# An antibody Fv against a DUF7660 protein

Our target is a DUF7660 domain-containing protein from Gammaproteobacteria: MERDVIRREVKSKDDFICFLTALMSDLQAHPDSWKNTDLTSFLRAMSSWVEDMGSFYLDESGNQKDITWQVFADMLSIARVYE

Our starting antibody Fv is: VH: EVQLVQSGAEVKKPGASVKVSCKASGYTFTSYYIYWVRQAPGQGLEWIGEIDPGNGKTNFNEKFKSRATLTVDTSTSTAYLELSSLRSEDTAVYYCARGGNYGYWGQGTLVTVSS VL: DIQMTQSPSSLSASVGDRVTITCKASQNIYSNLAWFQQKPGKAPKGLIYSASFLLSGVPSRFSGSGSGTDFTLTISSLQPEDFATYYCQQLYSDEKTFGQGTKVEIK

Here is the predicted structure of the unmutated complex.
Amino acid sequence: MERDVIRREVKSKDDFICFLTALMSDLQAHPDSWKNTDLTSFLRAMSSWVEDMGSFYLDESGNQKDITWQVFADMLSIARVYE
Amino acid sequence: EVQLVQSGAEVKKPGASVKVSCKASGYTFTSYYIYWVRQAPGQGLEWIGEIDPGNGKTNFNEKFKSRATLTVDTSTSTAYLELSSLRSEDTAVYYCARGGNYGYWGQGTLVTVSS
Amino acid sequence: DIQMTQSPSSLSASVGDRVTITCKASQNIYSNLAWFQQKPGKAPKGLIYSASFLLSGVPSRFSGSGSGTDFTLTISSLQPEDFATYYCQQLYSDEKTFGQGTKVEIK
């Protein structure tokens, strides 16, 4: 059974709201699976992830792609553990 | 361009200590952990430990916990691994790597322990 | 600590072959697994983190899958430059253990 919220499909506003609810529940139920449990470390992790993976947000010409609900959800999911 | 540049090769006798440096550049040093990994000749990768340069927090492989010390100098963006009470089985290439996605590794430092 | 077991320990394959390497954790690590490639005399190179996310510059023939305890690295069509040793590493616990490695050799 898969619990990992990183693999959740998030295509709409409603999907994203459900994703956030699941993410909060995951922190409460499984805090030991999170490396970044305070706001400062979580935001640091998100920033670091975006710095490292900025090329995922560029097209073949180097222009910035739009940020989708899925991309935002992925950033949040990775921020739990990115060191 | 992120770079991790390690200190040069060392030859030590059993019982001695070694200190390997890892100078980081091209990114905000305090934003990412530094990981230390070693590889004995012909063997696999062995994780030694890690340090958060932002607050000094460390985690260690239990095997090394009593002999390994991890430190940083944020003014020079340099991380250090010190391994004491060396034995011949500590002969290995020692790597530093930046945390996050593990995309950035130092060139490795060969430490040879022989009598 | 968490034991990571790779299978096989070595394999021989031809250019163009589909290669599958597995990694099994002794307990649930969710998706907290990275894959590395290492050629003789070189530092390891990151391929995949968080089980399935390809690092920048890694060819699309590499893919990762799995969660929980069972993970797979797949090379869809082996190329000459892919002959190397591959390692998994769990990143779930504070003590971040590597698998023992899988050597991929030319047949």

Every structure and binding effect here, however plausible, is computed and not measured. Numbering runs sequentially along each chain, without an antibody scheme.

On the target, the site includes a helical stretch carrying Arg44, Ser48, Trp49, Glu51 and Asp52, along with loop residues Arg3, Arg7, Lys35, Tyr82 and Glu83. At each step we compare a variant with the reference, our best design so far.

## The central contacts

We begin with heavy-chain Tyr32Asp. This tyrosine hydrogen-bonds to the target's Glu51 and Ser48 backbone, and packs against Ser48 and Asp52. Predicted affinity falls sharply, and the complex has no reliable model. The likely trouble is a carboxylate placed beside two others.

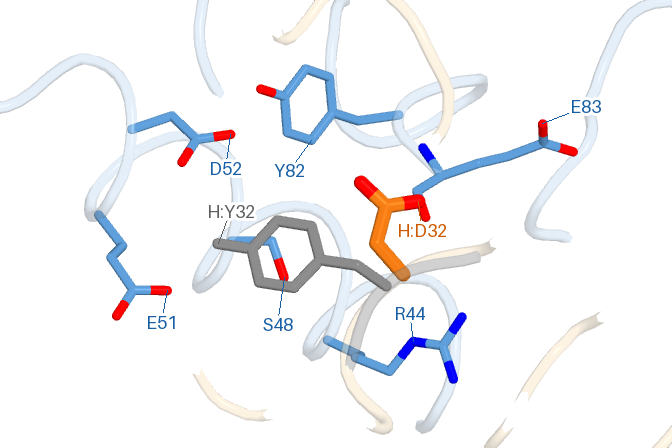
Heavy-chain Tyr32Asp, overlaid on the earlier pose near target Ser48, Glu51 and Asp52, with the old side chain gray, the new one orange and the target blue. Dashes in these pictures mark polar contacts in a single prediction; a bond that most other predictions lack is treated as absent in the text.

Next comes heavy-chain Gly100Arg/light-chain Tyr49Phe. The glycine grazes target Tyr82 and Glu83, while the tyrosine rests on Trp49. According to the model, the pair probably lowers affinity, and its placement is uncertain. Arginine may crowd the interface, or the lost hydroxyl may matter.

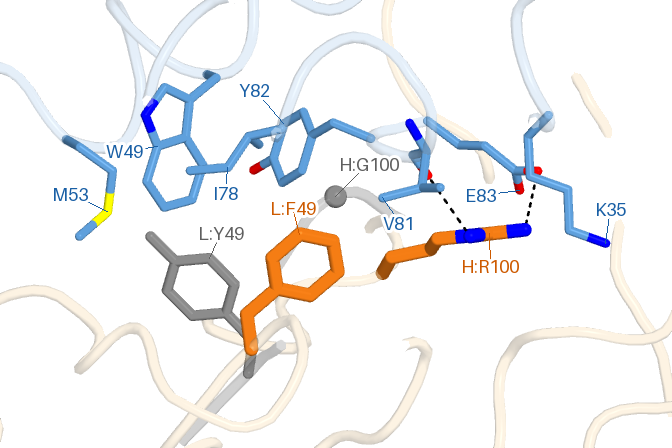
Heavy-chain Gly100Arg and light-chain Tyr49Phe, with target Trp49, Tyr82 and Glu83.

Now take heavy-chain Asn101Ser/light-chain Ser31Asp. The asparagine packs on target Tyr82 and bonds to it through its backbone; the serine hydrogen-bonds to Asp4. In the prediction, this seems binding-neutral. Ser101 keeps both contacts, and Asp31 forms salt bridges with target Arg3 and Arg80. Heavy-chain backbone bonds to Arg44 and Glu83 disappear, perhaps offsetting the gain.

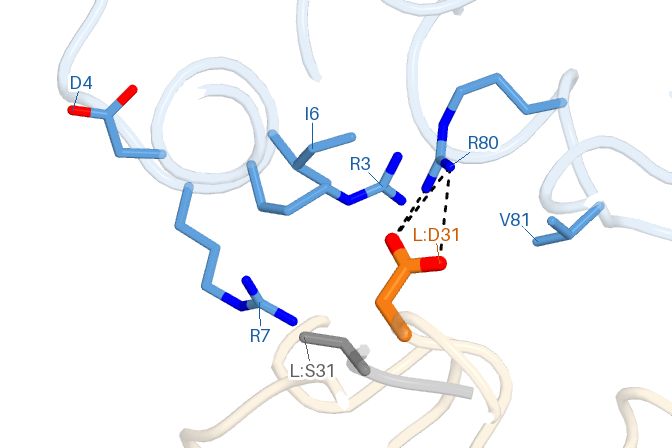
Light-chain Ser31Asp, with target Arg3, Asp4 and Arg80.

We move to heavy-chain Tyr33Phe/light-chain Phe53Lys. The tyrosine lies against target Glu83, with a backbone hydrogen bond too, and the phenylalanine lies against Trp49. The expected effect on affinity is severely detrimental, with no dependable pose. I suspect the lysine, which replaces a ring with a charge on a greasy surface, though this step cannot separate the mutations.

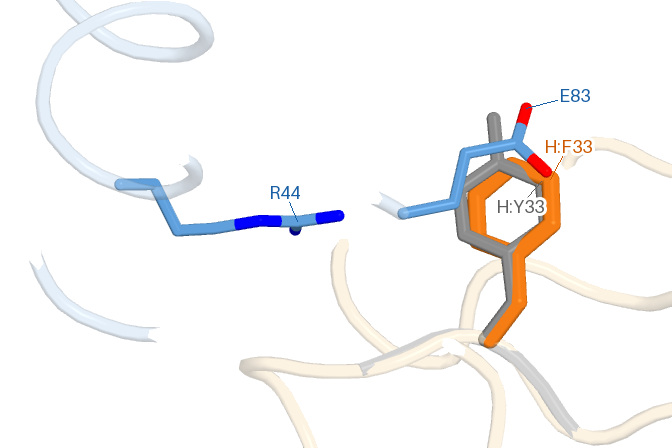
Heavy-chain Tyr33Phe, overlaid on the earlier pose with target Arg44 and Glu83.

Heavy-chain Tyr35Ile replaces a residue that hydrogen-bonds to target Glu83. It has essentially no effect on predicted binding. Isoleucine makes no lasting contact, so that bond appears dispensable.

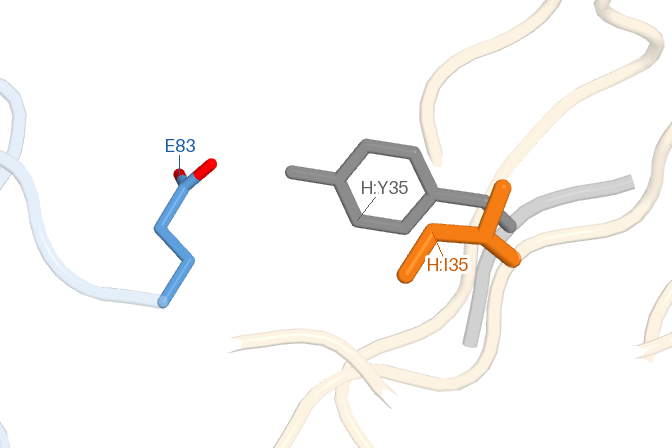
Heavy-chain Tyr35Ile, with target Glu83.

## Around the target's Glu51 and Asp52

Consider heavy-chain Tyr32Lys/light-chain Asn32Asp/Ser56His. The tyrosine sits among target Ser48, Glu51 and Asp52; the asparagine only brushes Val81, and the serine Ser55. This set outperforms the reference in predicted binding, so we carry it forward.

Lys32 keeps the bond to the Ser48 backbone and forms salt bridges with both target acids. Light-chain His56 settles against Ser55, while light-chain Asp32 remains marginal. Charge complementarity is an attractive explanation, since aspartate fared so poorly where the lysine now sits, but three mutations share this result.

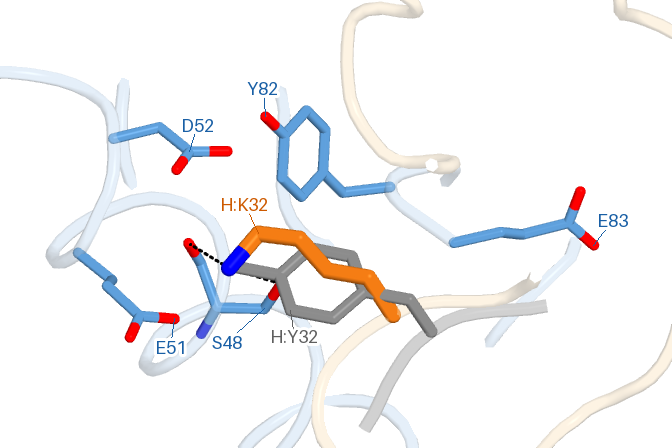
Heavy-chain Tyr32Lys, with target Ser48, Glu51 and Asp52.

On that background we try heavy-chain Arg98Ala, where arginine forms a salt bridge with target Asp52. Predicted affinity improves, and this becomes the reference.

Alanine has no stable contact of its own. However, heavy-chain Gly100 gains a backbone bond to target Tyr82, and light-chain Tyr49 and Phe53 add packing on Trp49 and Asp74, respectively. Some heavy-chain bonds to Glu51 and Arg44 are lost. With Lys32 already serving Asp52, the arginine may be redundant, and removing it may let the loop settle.

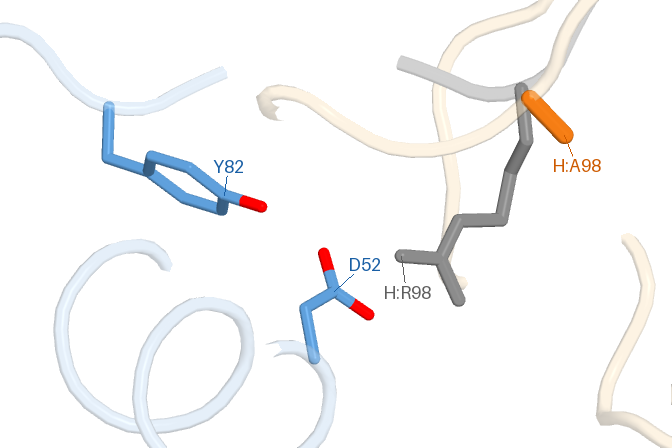
Heavy-chain Arg98Ala, with target Asp52 and Tyr82.

## The aromatic patch and the Tyr82–Glu83 tail

Next is light-chain Tyr49Val/Phe53Glu/Tyr92Gln. Both Tyr49 and Phe53 cover target Trp49 and Ile78. Tyr49 also reaches Tyr82, Phe53 reaches Arg7, Phe56 and Asp74, and Tyr92 rests on Ser33. The model says this probably lowers affinity a great deal. The binder shifts, Val49 and Glu53 lose steady contact, and Gln92 merely skims target Lys35. Smaller or charged side chains presumably cannot replace that aromatic cover.

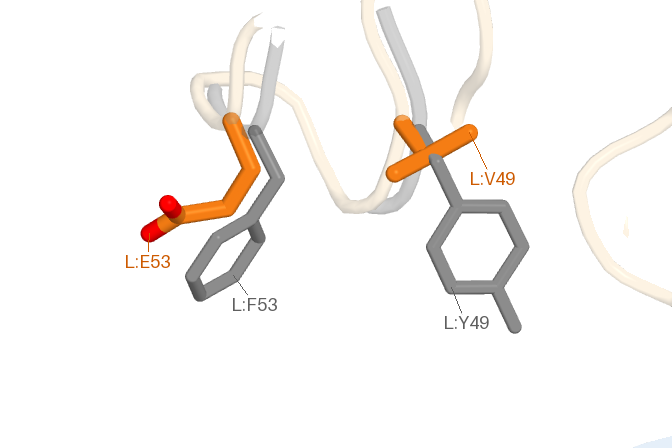
Light-chain Tyr49Val and Phe53Glu, with the old binder laid onto the new pose and no target residue near enough to draw.

In heavy-chain Tyr33Asp/light-chain Ser50Ala, the tyrosine packs on target Glu83 and the serine just reaches Arg7. The pair seems to hurt modelled binding. Ala50 only grazes target Ile78, while Asp33 puts a negative charge near Glu83, a plausible source of repulsion. Heavy-chain Lys32 also loses its bridge to Glu51.

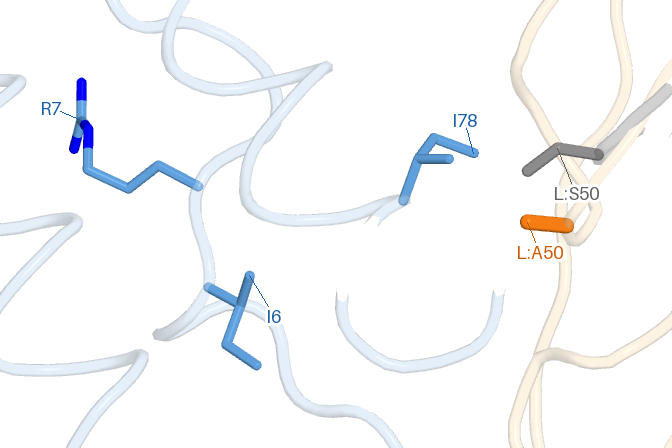
Light-chain Ser50Ala, with target Ile6, Arg7 and Ile78.

Now heavy-chain Gly100Thr/light-chain Lys96Leu. The glycine's backbone bonds to target Tyr82; the lysine pairs with Glu83, although it also sits near Lys35. The expected effect is strongly detrimental, and no trustworthy pose emerges. Added bulk, the missing counter-charge, or both could be responsible.

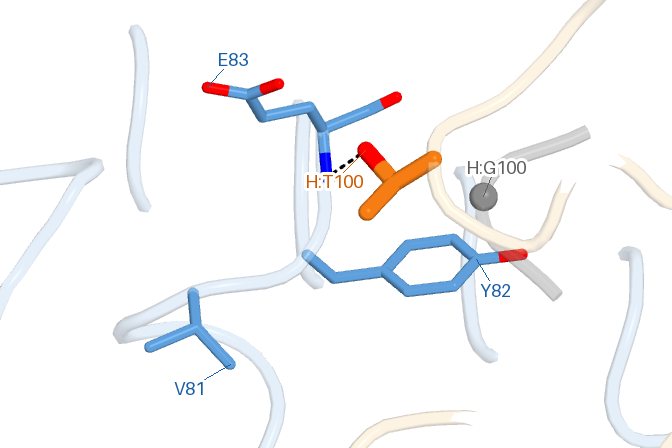
Heavy-chain Gly100Thr, with target Val81, Tyr82 and Glu83.

Light-chain Leu54Phe changes a residue at the fringe of target Met53 and Phe56. Predicted binding is about the same. The ring stays just as peripheral, which probably explains why extra size buys nothing.

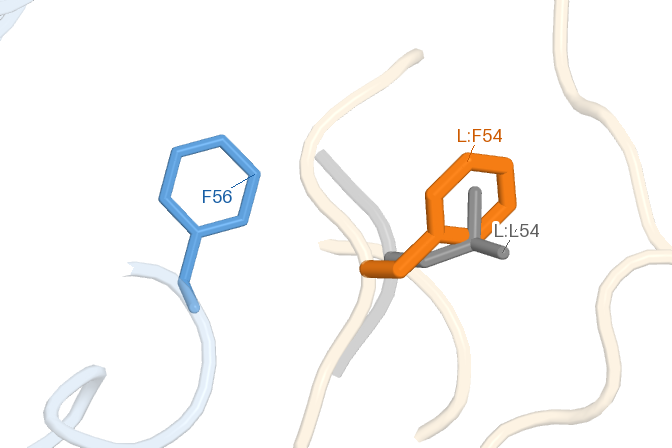
Light-chain Leu54Phe, with target Phe56.

Then we have heavy-chain Gly100Tyr/light-chain Phe53Ile, changing the glycine bonded to target Tyr82 and the ring spanning the Trp49 patch. This variant badly underperforms the reference in the prediction, and cannot be placed reliably. Tyrosine may not fit, and isoleucine, though hydrophobic, may lack the ring's reach.

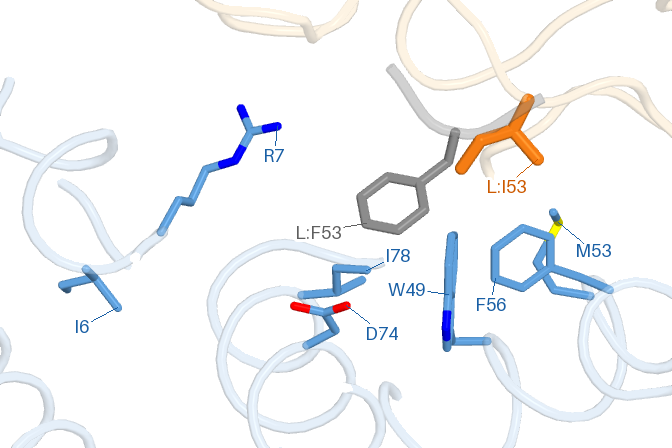
Light-chain Phe53Ile, with target Arg7, Trp49, Phe56 and Ile78.

Our next set is heavy-chain Gly100Leu/Asn101Ile/light-chain Ser31His. Both heavy-chain residues hold target Tyr82 through their backbones, and the serine lightly touches Arg7. Predicted affinity drops steeply, leaving no convincing pose. Every Gly100 replacement has now accompanied a loss. That suggests a tight space or a backbone shape needing glycine, although none was tested alone.

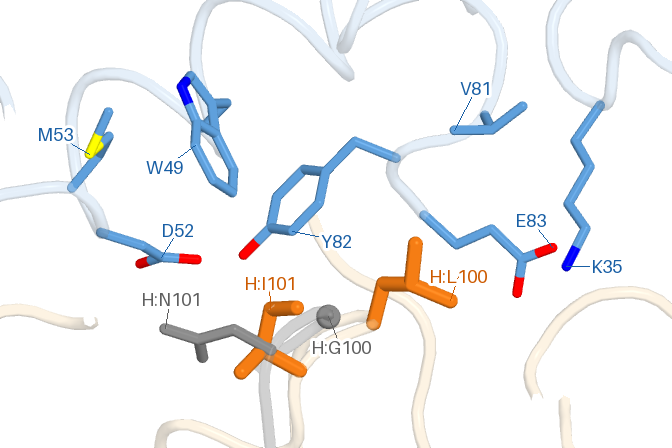
Heavy-chain Gly100Leu and Asn101Ile, with target Val81, Tyr82 and Glu83.

## The rim of the site

Turn to heavy-chain Gly54Leu/light-chain Ser31Glu. The glycine has no regular target contact, and the serine sits at the edge of Arg7. The model suggests that this probably boosts affinity, so we keep both.

Leu54 packs against target Arg44, and heavy-chain Thr30 and Asp52 regain their bonds to that arginine. Glu31 forms a salt bridge with target Arg3 and packs on Ile6. Either may contribute: the earlier Asp31 variant also reached Arg3, without a net gain.

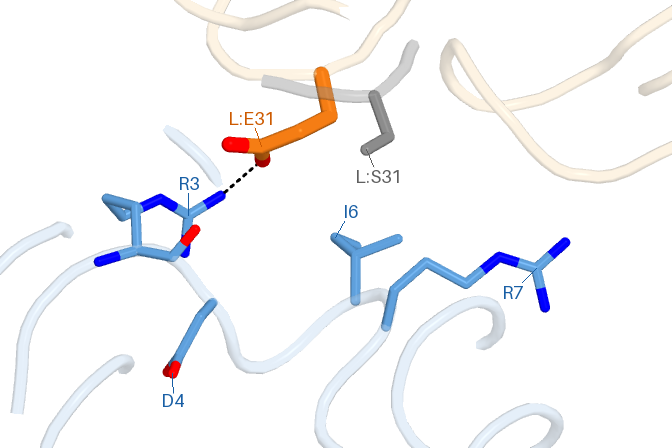
Light-chain Ser31Glu, with target Arg3, Ile6 and Arg7.

We follow with heavy-chain Tyr33Phe/light-chain Ser50Gln/Leu54Ile. The tyrosine packs on target Glu83, the serine has no consistent partner, and the leucine grazes Met53. Modelled binding seems unchanged, so the reference stays.

Phe33 keeps the packing and adds a backbone bond to target Glu83. Gln50 hydrogen-bonds to Arg80 and packs on Val81, while Ile54 loses touch. These contacts don't explain the lack of gain. Still, Phe33 is tolerated here, which points toward light-chain Phe53Lys as the cause of the earlier loss.

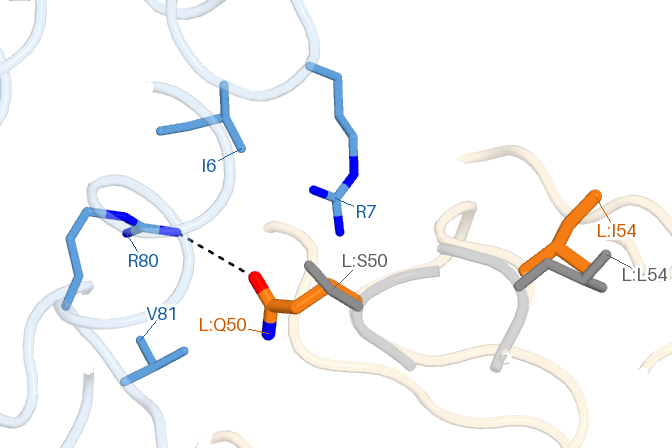
Light-chain Ser50Gln and Leu54Ile, with target Arg80 and Val81.

## What the target wants

The best design carries heavy-chain Tyr32Lys/Gly54Leu/Arg98Ala and light-chain Ser31Glu/Asn32Asp/Ser56His. It is predicted to bind far better than the start, with a confidently modelled interface.

Here is its sequence: VH: EVQLVQSGAEVKKPGASVKVSCKASGYTFTSKYIYWVRQAPGQGLEWIGEIDPLNGKTNFNEKFKSRATLTVDTSTSTAYLELSSLRSEDTAVYYCAAGGNYGYWGQGTLVTVSS VL: DIQMTQSPSSLSASVGDRVTITCKASQNIYEDLAWFQQKPGKAPKGLIYSASFLLHGVPSRFSGSGSGTDFTLTISSLQPEDFATYYCQQLYSDEKTFGQGTKVEIK

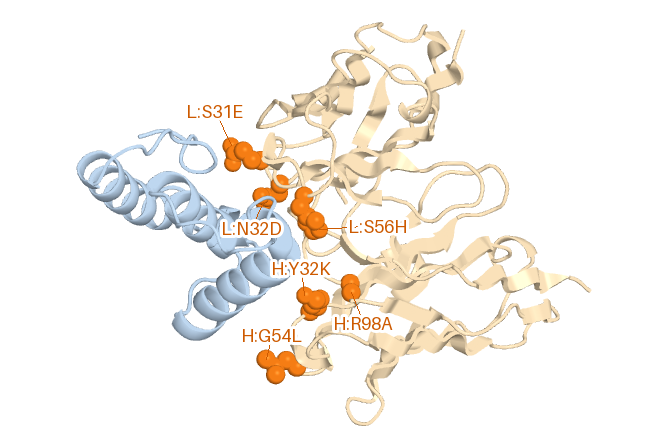
The final complex, with the target pale blue, the binder pale orange and the mutated side chains as orange spheres.

The predictions favor aromatic rings at light-chain 49 and 53, covering the target's Trp49 and Ile78. They favor glycine at heavy-chain 100, with backbone bonds from that position and 101 to target Tyr82. Target Glu83 appears to suit a ring at heavy-chain 33 and lysine at light-chain 96.

Near target Glu51 and Asp52, they favor lysine at heavy-chain 32, accompanied by a small residue at 98. At the rim, they favor leucine at heavy-chain 54 against Arg44, glutamate at light-chain 31 beside Arg3, and histidine at light-chain 56 against Ser55. Only the Arg98Ala gain is isolated; the others come in combinations.

Heavy-chain 35 and light-chain 54 look permissive. What the predictions would have us avoid is an acid at heavy-chain 32 or 33, a side chain at heavy-chain 100, and any loss of the aromatic cover over the target's Trp49.